# A Nanobody Against the MalQ N-Terminal Domain: Reading an Interface One Replacement at a Time

The target is the MalQ N-terminal beta-sandwich domain-containing protein from Pasteurellaceae; the sequence shown may be one domain of a larger protein. MalQ enzymes are known for transferring glucan chains between sugars. The binder is a nanobody of 126 residues, and both chains are numbered sequentially from their first residue.

Target sequence: MKKSTQGRSLVPAQKTITHNQPLYIPLFLADPTQKKQVVWELAFEDGSRDSGKAKRNAINIPKGLPVGKHKFTIIAGEPLLSKGHKLYYCDLTVTP

Starting binder sequence: EVQLVESGGGLVQAGDSLRLSCTASGRTSSIYGIAWFRQAPGKEREFVSVIDAFTGSTDYADSVRGRFSISADSAKNTVYLQMNSLKPEDTAVYYCAVSDDYNIRRWRKRSAYAHWGQGTQVTVSS

Here is the predicted structure of the unmutated complex.
């Protein structure tokens, strides 16, 4: 259970990058009980969405993300309706 | 390998409700999207609904939005399609399908799905 008072997160609560930078998140090694599945979602300011699977040790989304304020979510756990998966939220700002 | 078994199809009258079930077994750790498609005689298989296996977020074809509801029971590895206010044009073989990619933009497309059930017939008479 990752809602504990320890407050550890796979991602900062806020992050700012420029349009010409990739979104790079080094991953803290997953707890073995999470079964090494990490996925991510981006909800862009204009309502469009993007998503993908993380690599074992990082999320690296290529440069060129649209300028704006977006919602970035990391989901760690076992897919197919898994119990105990953990959600990590980041307010992402992309500047020119 | 993942196996998918649909059930719950049948013959009903217009206006009735019906609930389909799709139970997944085997190698289920690679399932990211779980969808229902349907195929009426002489037509291509078309998207009906999808549920995100991580977040539980749902999406629907416009033709069924507001009448159909997709849900899941993780303890049973089962996804349901609740179909209300059925119409004769809902008559089709309904297929459960799973995607092994976390690409939400593609989940409305048949090509996103590598594993399919055998289908269950739903017939809606007027």
């Amino acid at each position: 259970m990752k809602k504990s008072t320890q407050g550890r997160s796979l991602v900062p609560a806020q992050k700012t990058i420029t349009h010409n930078q990739p979104l790079y998140i080094p991953l803290f090694l997953a707890d073995p009980t999470q079964k090494k599945q990490v996925v991510w979602e981006l909800a862009f300011e204009d309502g469009s969405r993007d998503s993908g699977k993380a690599k074992r040790n990082a999320i690296n989304i290529p440069k060129g993300l649209p300028v704006g304020k977006h919602k970035f979510t990391i989901i760690a756990g076992e897919p197919l309706l898994s119990k105990g998966h953990k959600l990590y939220y980041c307010d992402l700002t992309v500047t020119p | 390998e993942v196996q998918l078994v649909e059930s719950g199809g049948g013959l009903v009258q217009a206006g009735d409700s019906l609930r389909l079930s799709c139970t997944a077994s085997g190698r289920t750790s690679s399932i990211y999207g779980i969808a229902w498609f349907r195929q009426a005689p002489g037509k291509e298989r078309e998207f009906v609904s999808v549920i995100d296996a991580f977040t539980g977020s749902t999406d629907y074809a416009d033709s069924v939005r507001g009448r159909f509801s997709i849900s899941a029971d993780s303890a049973k590895n089962t996804v349901y399609l609740q179909m209300n206010s059925l119409k004769p044009e809902d008559t089709a073989v309904y297929y459960c399908a799973v995607s092994d990619d976390y690409n939400i933009r593609r989940w409305r497309k048949r090509s996103a799905y590598a594993h399919w059930g055998q289908g269950t017939q739903v017939t809606v008479s007027s």

All structures and binding outcomes here are computed, not measured, so experiments could tell a different story.

## The site

The target's site combines strand residues (Q37, V39, W40, E41, R49, S51, G52, K53, I75, A76, G77) with loop residues (Q34, K35, P79, L80, L81, H85). It therefore offers nonpolar surface from V39, I75, P79, L80 and L81, beside charged groups on E41, R49 and K53.

In the starting model, the binder's CDR1 reaches this surface through T28, I31 and Y32. In CDR2, A53 pairs backbone to backbone with the target's L81, while F54 lies against V39, I75, E78 and P79. In CDR3, Y102 covers V39, E41, S51 and G52, and hydrogen-bonds to E41.

Each variant below changes the baseline, meaning the best design so far. A replacement is carried forward only when its variant becomes the new baseline.

## D52T

Is the binder a worse binder after D52T than the baseline is?

Prediction: Yes, it is predicted to bind worse, so D52 stays. This CDR2 aspartate sits close to the target's E41, and both are negatively charged. Threonine removes that like-charge pairing, which might have been expected to help. The model finds no reliable placement for the variant, and the known contacts do not explain the result.

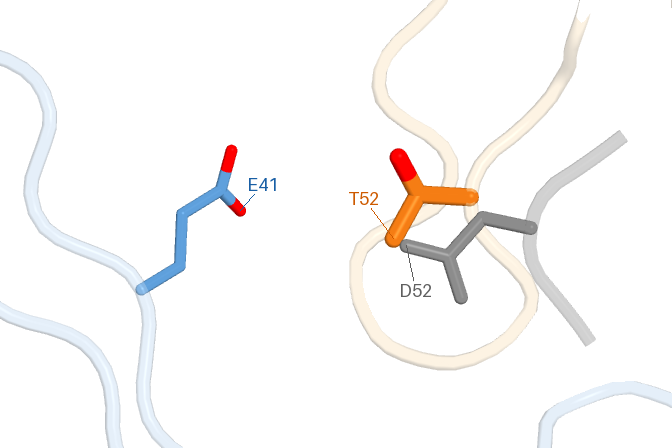
Close-up of D52T near the target's E41, with the old side chain in gray, the new one in orange and the target's residues in blue. In every panel, a dashed line is a polar contact in that particular model; the description keeps to bonds found in a majority of the models.

## Y32L

Does Y32L hurt the binder's binding?

Prediction: No, it is predicted to help, and L32 joins the baseline. In CDR1, Y32 hydrogen-bonds to the target's Q37 and lies against V39, K53 and P79. L32 gives up the hydrogen bond but packs against all four residues. The binder's F54 also gains contact with Q37 and H85, while T28, I104 and R105 each lose a packing contact. A likely reason is that leucine's shape and nonpolar character together suit this patch.

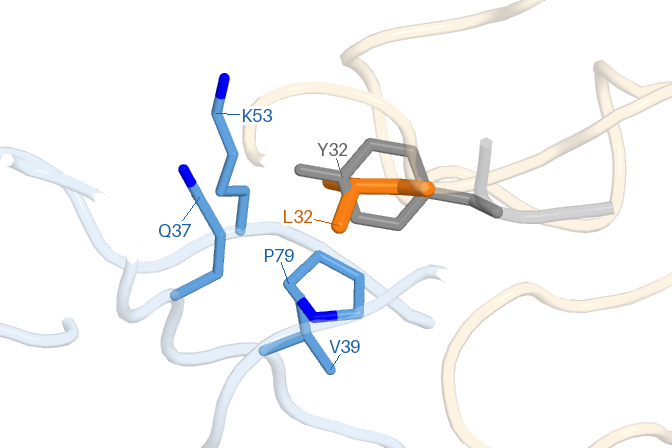
Close-up of Y32L with the target's Q37, V39, K53 and P79.

## A53W/Y102F/R105P

Can A53W/Y102F/R105P be regarded as beneficial for engagement of the target?

Prediction: No, the combination is predicted to be strongly detrimental, and none of it is kept. In the baseline, A53 in CDR2 pairs through its backbone with the target's L80 and L81. In CDR3, Y102 packs on V39, E41, S51, G52 and K53 and hydrogen-bonds to E41, while R105 makes only slight contact with R49. The variant has no dependable modelled pose. Phenylalanine lacks the hydroxyl of tyrosine, and tryptophan is far bulkier than alanine; either could matter, but the three replacements came together and the blame cannot be divided.

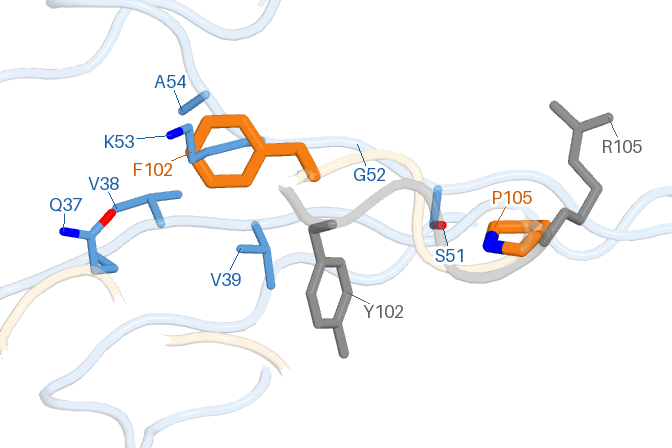
Close-up of Y102F and R105P, laid onto the earlier design's pose, with target residues including V39, S51, G52 and K53.

## I31D

Does I31D weaken or strengthen binding to the target?

Prediction: It is predicted to weaken binding severely, so I31 remains. This CDR1 isoleucine lightly touches the target's P79 and L80. Aspartate puts a negative charge beside that nonpolar pair, a plausible reason for the drop. No trustworthy pose emerges for the variant, so its own contacts cannot be compared.

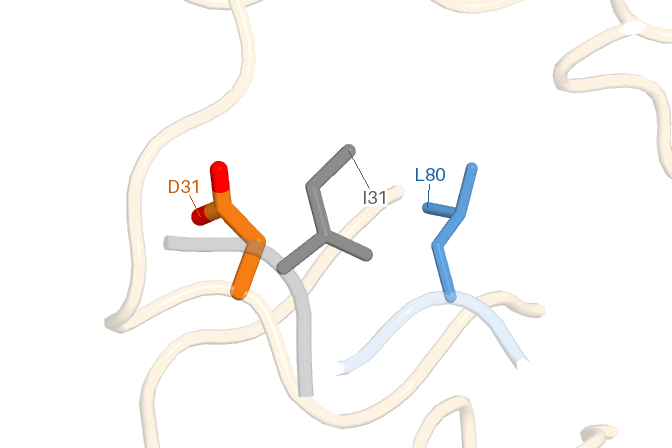
Close-up of I31D, laid onto the earlier design's pose, with the target's L80.

## F54T

In terms of binding, is the F54T variant an improvement or a regression over the baseline?

Prediction: A large regression is predicted, and F54 is retained. This CDR2 phenylalanine spreads across the target's Q37, V39, I75, G77, P79 and H85. Threonine is smaller and more polar, so it probably cannot cover the same surface. The model does not settle on a position for it.

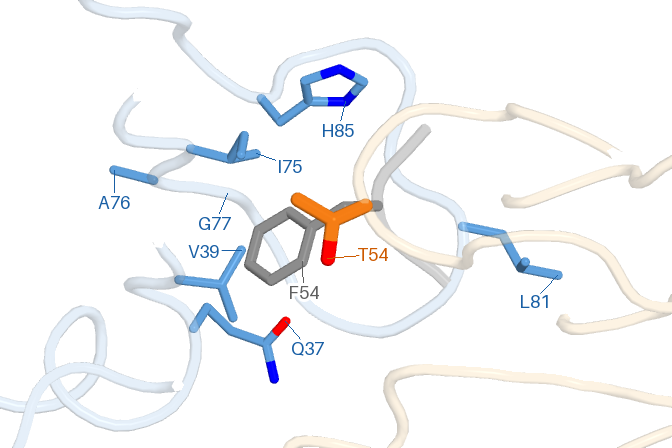
Close-up of F54T with target residues including Q37, V39, I75, G77 and H85.

## R105N

Is the binder a worse binder after R105N than the baseline is?

Prediction: No, it is predicted to bind better, and N105 is carried forward. In CDR3, R105 only grazes the target's R49, another positively charged residue. The side chain of N105 instead hydrogen-bonds to the backbone of R49. The gain plausibly comes from swapping a like-charge encounter for a neutral, polar one.

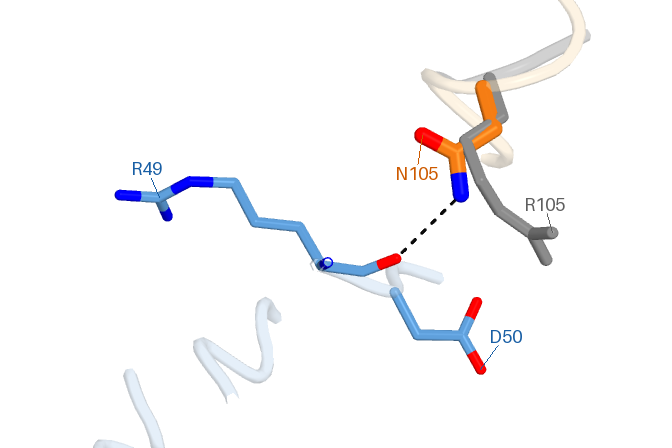
Close-up of R105N with the target's R49 and D50.

## D101Q

Does D101Q hurt the binder's binding?

Prediction: Yes, it is predicted to hurt binding, so D101 stays. This CDR3 aspartate has a slight contact with the target's K53, while Q101 holds no lasting contact with the target. Aspartate's negative charge complements lysine's positive charge and glutamine is neutral, which may account for the loss.

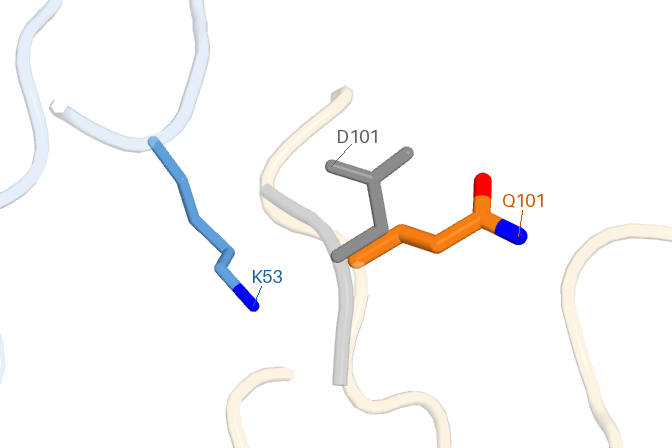
Close-up of D101Q with the target's K53.

## L32M

Can L32M be regarded as beneficial for engagement of the target?

Prediction: No, it is predicted to be highly detrimental, and L32 is kept. In the baseline, L32 packs on the target's Q37, V39, K53 and P79. Methionine is nonpolar too, so nonpolar character alone does not seem to be enough here. The variant's placement is unreliable, and the contacts do not show why so modest a replacement should cost so much.

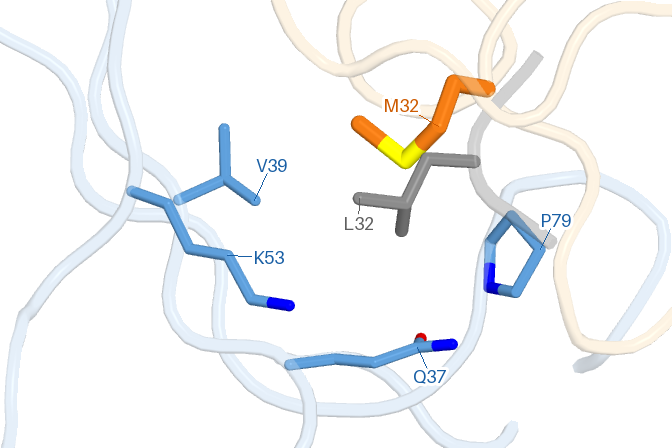
Close-up of L32M with the target's Q37, V39, K53 and P79.

## T28V

Does T28V weaken or strengthen binding to the target?

Prediction: Neither; predicted binding holds steady, and the baseline keeps T28. This CDR1 threonine makes a slight contact with the target's S82, and V28 makes an equally slight one with L81. With so little contact either way, the side chain at this position probably contributes little.

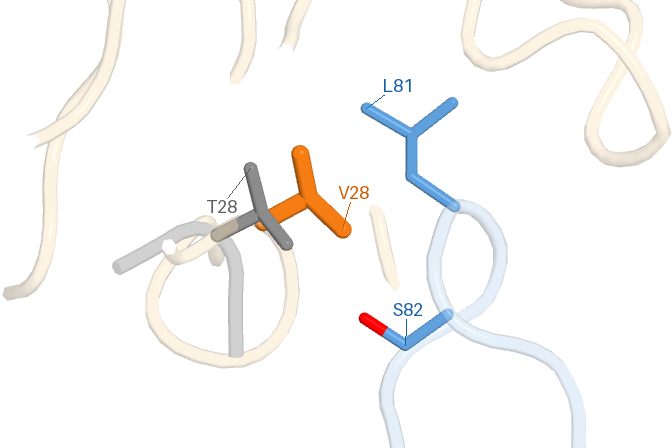
Close-up of T28V with the target's L81 and S82.

## F54Y

In terms of binding, is the F54Y variant an improvement or a regression over the baseline?

Prediction: A regression is predicted, so F54 remains. Tyrosine keeps much of the packing, on the target's V39, I75, P79 and H85, and retains the backbone hydrogen bond to H85. Its side chain even adds a hydrogen bond to the backbone of G77. However, packing on Q37 disappears, both from position 54 and from the binder's L32, and S29 loses its packing on K35. The added polar hydroxyl may suit this largely nonpolar patch poorly, despite its new hydrogen bond.

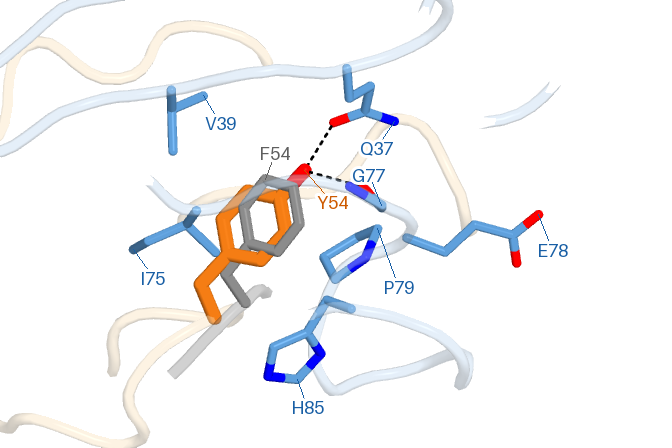
Close-up of F54Y with target residues including Q37, V39, I75, G77 and H85.

## L32I

Is the binder a worse binder after L32I than the baseline is?

Prediction: Yes, it is predicted to bind far worse, and L32 stays. Isoleucine has the same atoms as leucine but branches differently, so side-chain shape may matter where L32 meets the target's Q37, V39, K53 and P79. That is only an inference, since the model offers no firm pose for I32.

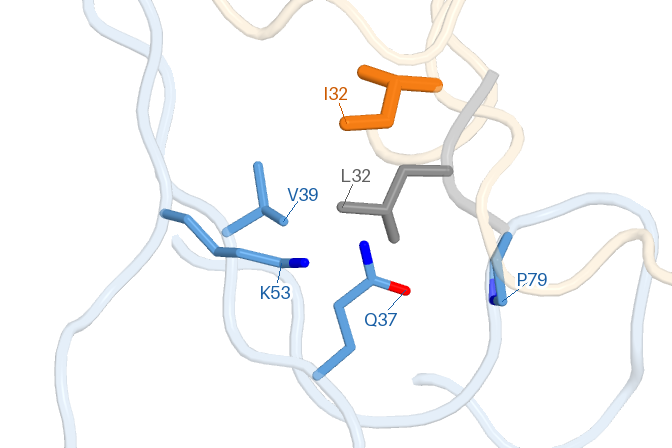
Close-up of L32I with the target's Q37, V39, K53 and P79.

## L32Q

Does L32Q hurt the binder's binding?

Prediction: Yes, it is predicted to hurt binding badly, so L32 is again retained. Glutamine brings a polar amide to the place where L32 packs on the target's V39 and P79, as well as on Q37 and K53. Polarity is a plausible part of the problem, though the variant's pose is too uncertain to reveal its contacts.

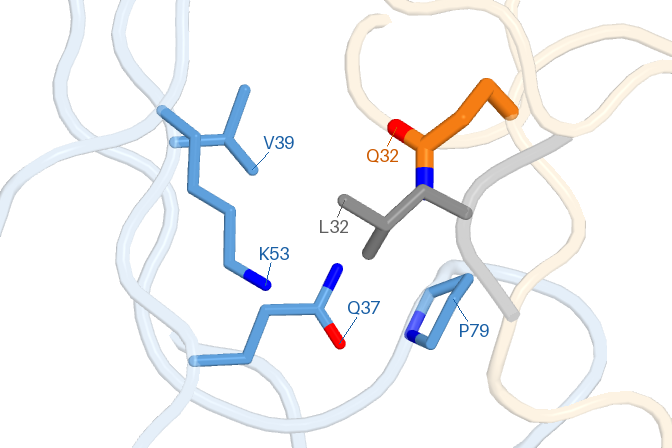
Close-up of L32Q with the target's Q37, V39, K53 and P79.

## Y102V

Can Y102V be regarded as beneficial for engagement of the target?

Prediction: No, it is predicted to be severely detrimental, and Y102 is kept. In the baseline, this CDR3 tyrosine packs on the target's V39, E41, S51 and G52 and hydrogen-bonds to E41. Its backbone also hydrogen-bonds to S51 and G52. Valine is much smaller and has no hydroxyl, so it likely gives up both coverage and the E41 hydrogen bond. No confident model of the variant is available to check this.

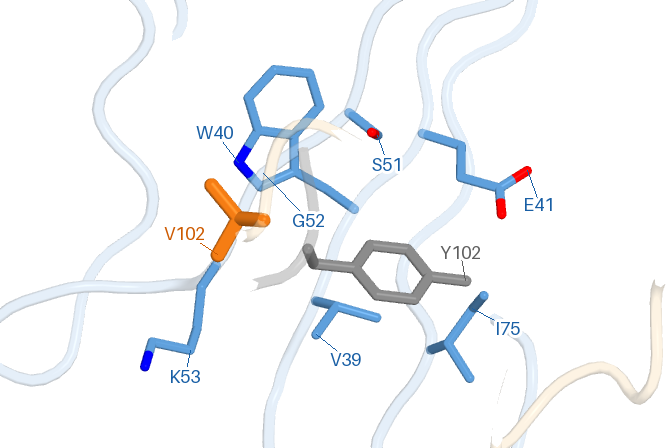
Close-up of Y102V, laid onto the earlier design's pose, with target residues including V39, E41, S51 and G52.

## A53G

Does A53G weaken or strengthen binding to the target?

Prediction: Neither; predicted binding is about level, and A53 stays in the baseline. A53 pairs through its backbone with the target's L80, and G53 does so with both L80 and L81. Because glycine has no side chain beyond hydrogen, the backbone probably matters more here than alanine's methyl group.

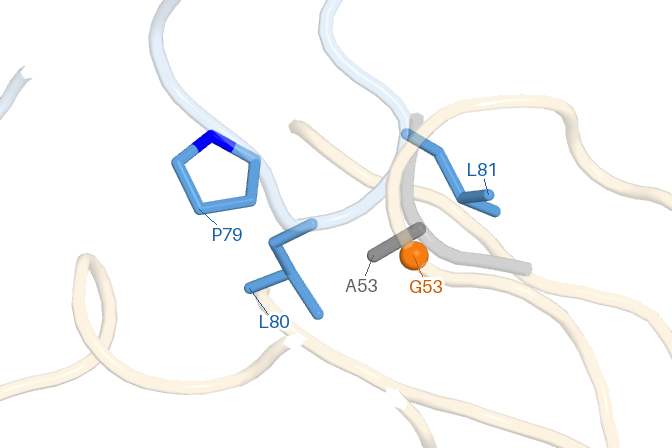
Close-up of A53G with the target's P79, L80 and L81.

## I31M

In terms of binding, is the I31M variant an improvement or a regression over the baseline?

Prediction: A large regression is predicted, so I31 stays. In the current baseline, I31 packs on the target's L81. Methionine is also nonpolar, but it is longer and more flexible, which may suit this spot less well. The model cannot place the variant with confidence, leaving the cause open.

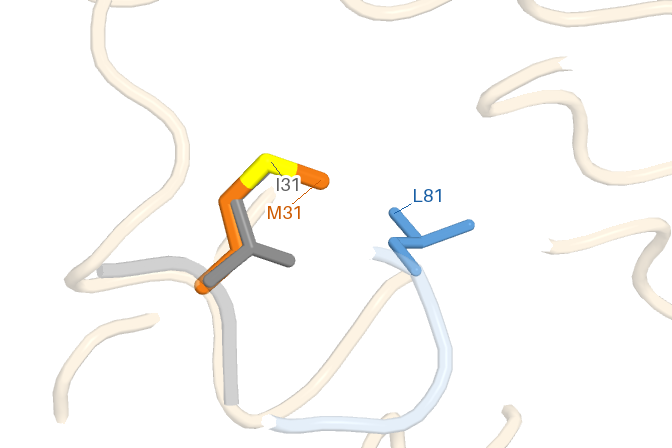
Close-up of I31M, laid onto the earlier design's pose, with the target's L81.

## N103Q

Is the binder a worse binder after N103Q than the baseline is?

Prediction: No, it is predicted to bind about the same, and N103 remains. Asparagine and glutamine at this CDR3 position both make only slight contact with the target's S51. They carry the same amide group, so the small difference in length appears to matter little.

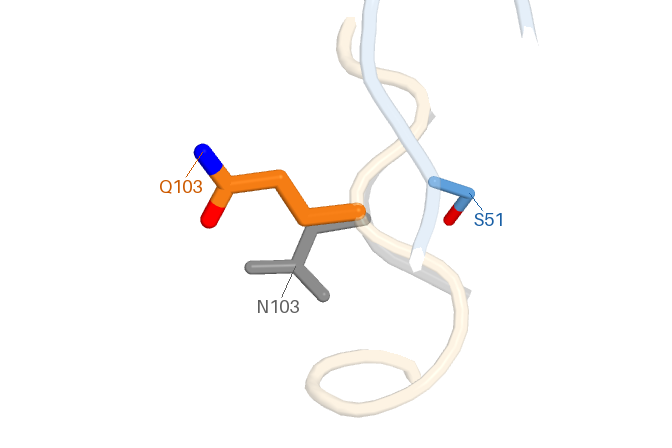
Close-up of N103Q with the target's S51.

## F54V/Y102F/N103I

Does F54V/Y102F/N103I hurt the binder's binding?

Prediction: Yes, the combination is predicted to hurt binding greatly, and all three replacements are dropped. F54 and Y102 are both broad contact residues: the first covers the target's Q37, V39, I75, G77, P79 and H85, the second V39, E41, S51 and G52. Valine offers less surface than phenylalanine, and F102 lacks the hydroxyl that reaches E41. Either change could contribute, but the variant has no credible pose and the effects cannot be separated.

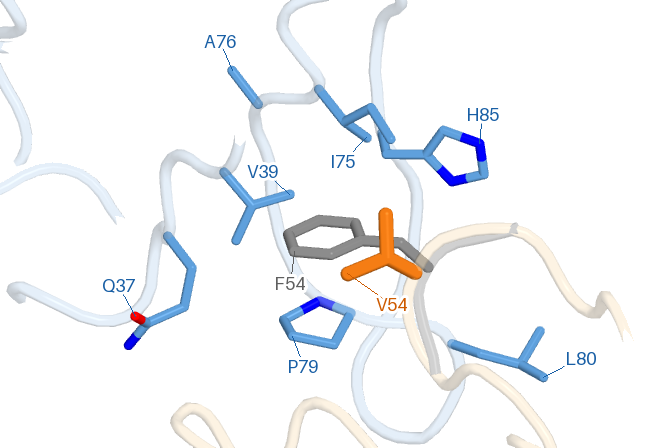
Close-up of F54V, laid onto the earlier design's pose, with target residues including Q37, V39, I75, P79 and H85.

## I34W/F54M/N103S

Can I34W/F54M/N103S be regarded as beneficial for engagement of the target?

Prediction: Yes, the combination is predicted to be beneficial, and all three replacements enter the baseline. In CDR1, I34 packs on the target's L81, whereas W34 packs on L80. In CDR2, M54 keeps the packing on Q37, V39, I75, G77 and P79, adds A76, and retains the backbone hydrogen bond to H85, though it no longer packs on that residue. S103 touches S51 only slightly, as N103 did. The binder's A53 gains packing on L80, while I31 loses its packing on L81. Larger nonpolar coverage from W34 may help, but the three replacements were not tested apart.

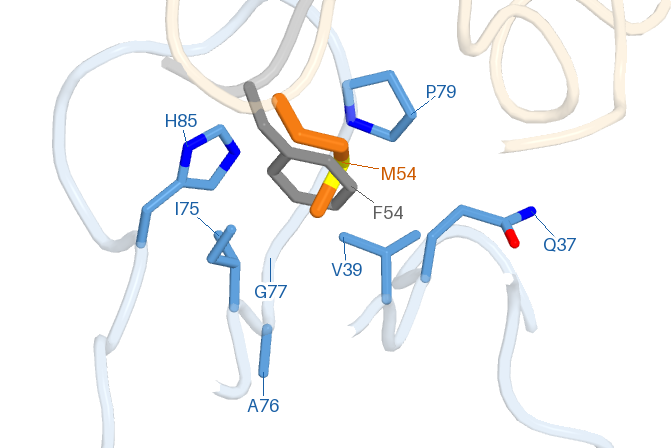
Close-up of F54M with target residues including Q37, V39, I75, A76, G77 and H85.

## The final design

The last variant is the overall best, and it is predicted to bind far better than the starting design. It carries Y32L, I34W, F54M, N103S and R105N.

Final binder sequence: EVQLVESGGGLVQAGDSLRLSCTASGRTSSILGWAWFRQAPGKEREFVSVIDAMTGSTDYADSVRGRFSISADSAKNTVYLQMNSLKPEDTAVYYCAVSDDYSINRWRKRSAYAHWGQGTQVTVSS

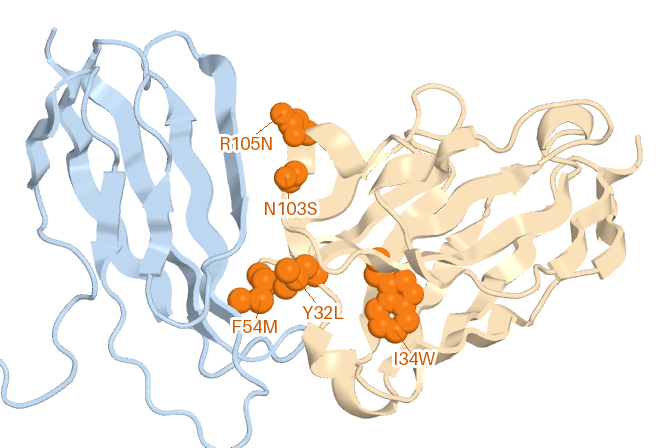
The whole final complex, with the target in pale blue, the binder in pale orange, and the side chains that differ from the start as orange spheres.

## What this target wants from a binder

The predictions favor a nonpolar center flanked by a few well-placed polar contacts. At position 32, against the target's Q37, V39 and K53, leucine is preferred. Tyrosine is weaker, and methionine, isoleucine and glutamine are all far worse, so this position calls for leucine specifically rather than any nonpolar residue.

Position 54 needs a broad, nonpolar side chain across V39, I75 and P79. Phenylalanine works and methionine appears in the best design, though its share of that gain is unknown. Threonine and tyrosine are both unfavorable. Tryptophan at position 34 carries the same doubt as methionine at 54.

Position 102 is best left as tyrosine, which combines wide packing with a hydrogen bond to E41. Valine there is strongly disfavored, and phenylalanine was seen only in combinations that fared badly. Isoleucine is worth keeping at position 31, where both aspartate and methionine are predicted to be costly.

Charge deserves attention at the edges. The predictions favor aspartate at position 101, near K53, and asparagine over arginine at position 105, near R49. Aspartate at position 52 is also preferred to threonine despite its closeness to E41, a reminder that a simple charge argument can fail.

Positions 28 and 103 tolerate the single replacements tried, and position 53 accepts glycine as readily as alanine while its backbone pairs with the L80 and L81 loop. A bulky tryptophan at 53 was tried only in a failing combination, so caution there is reasonable but unproven. Overall, the predictions advise against putting polar or charged groups into the nonpolar center, and against shrinking the side chains at positions 54 and 102.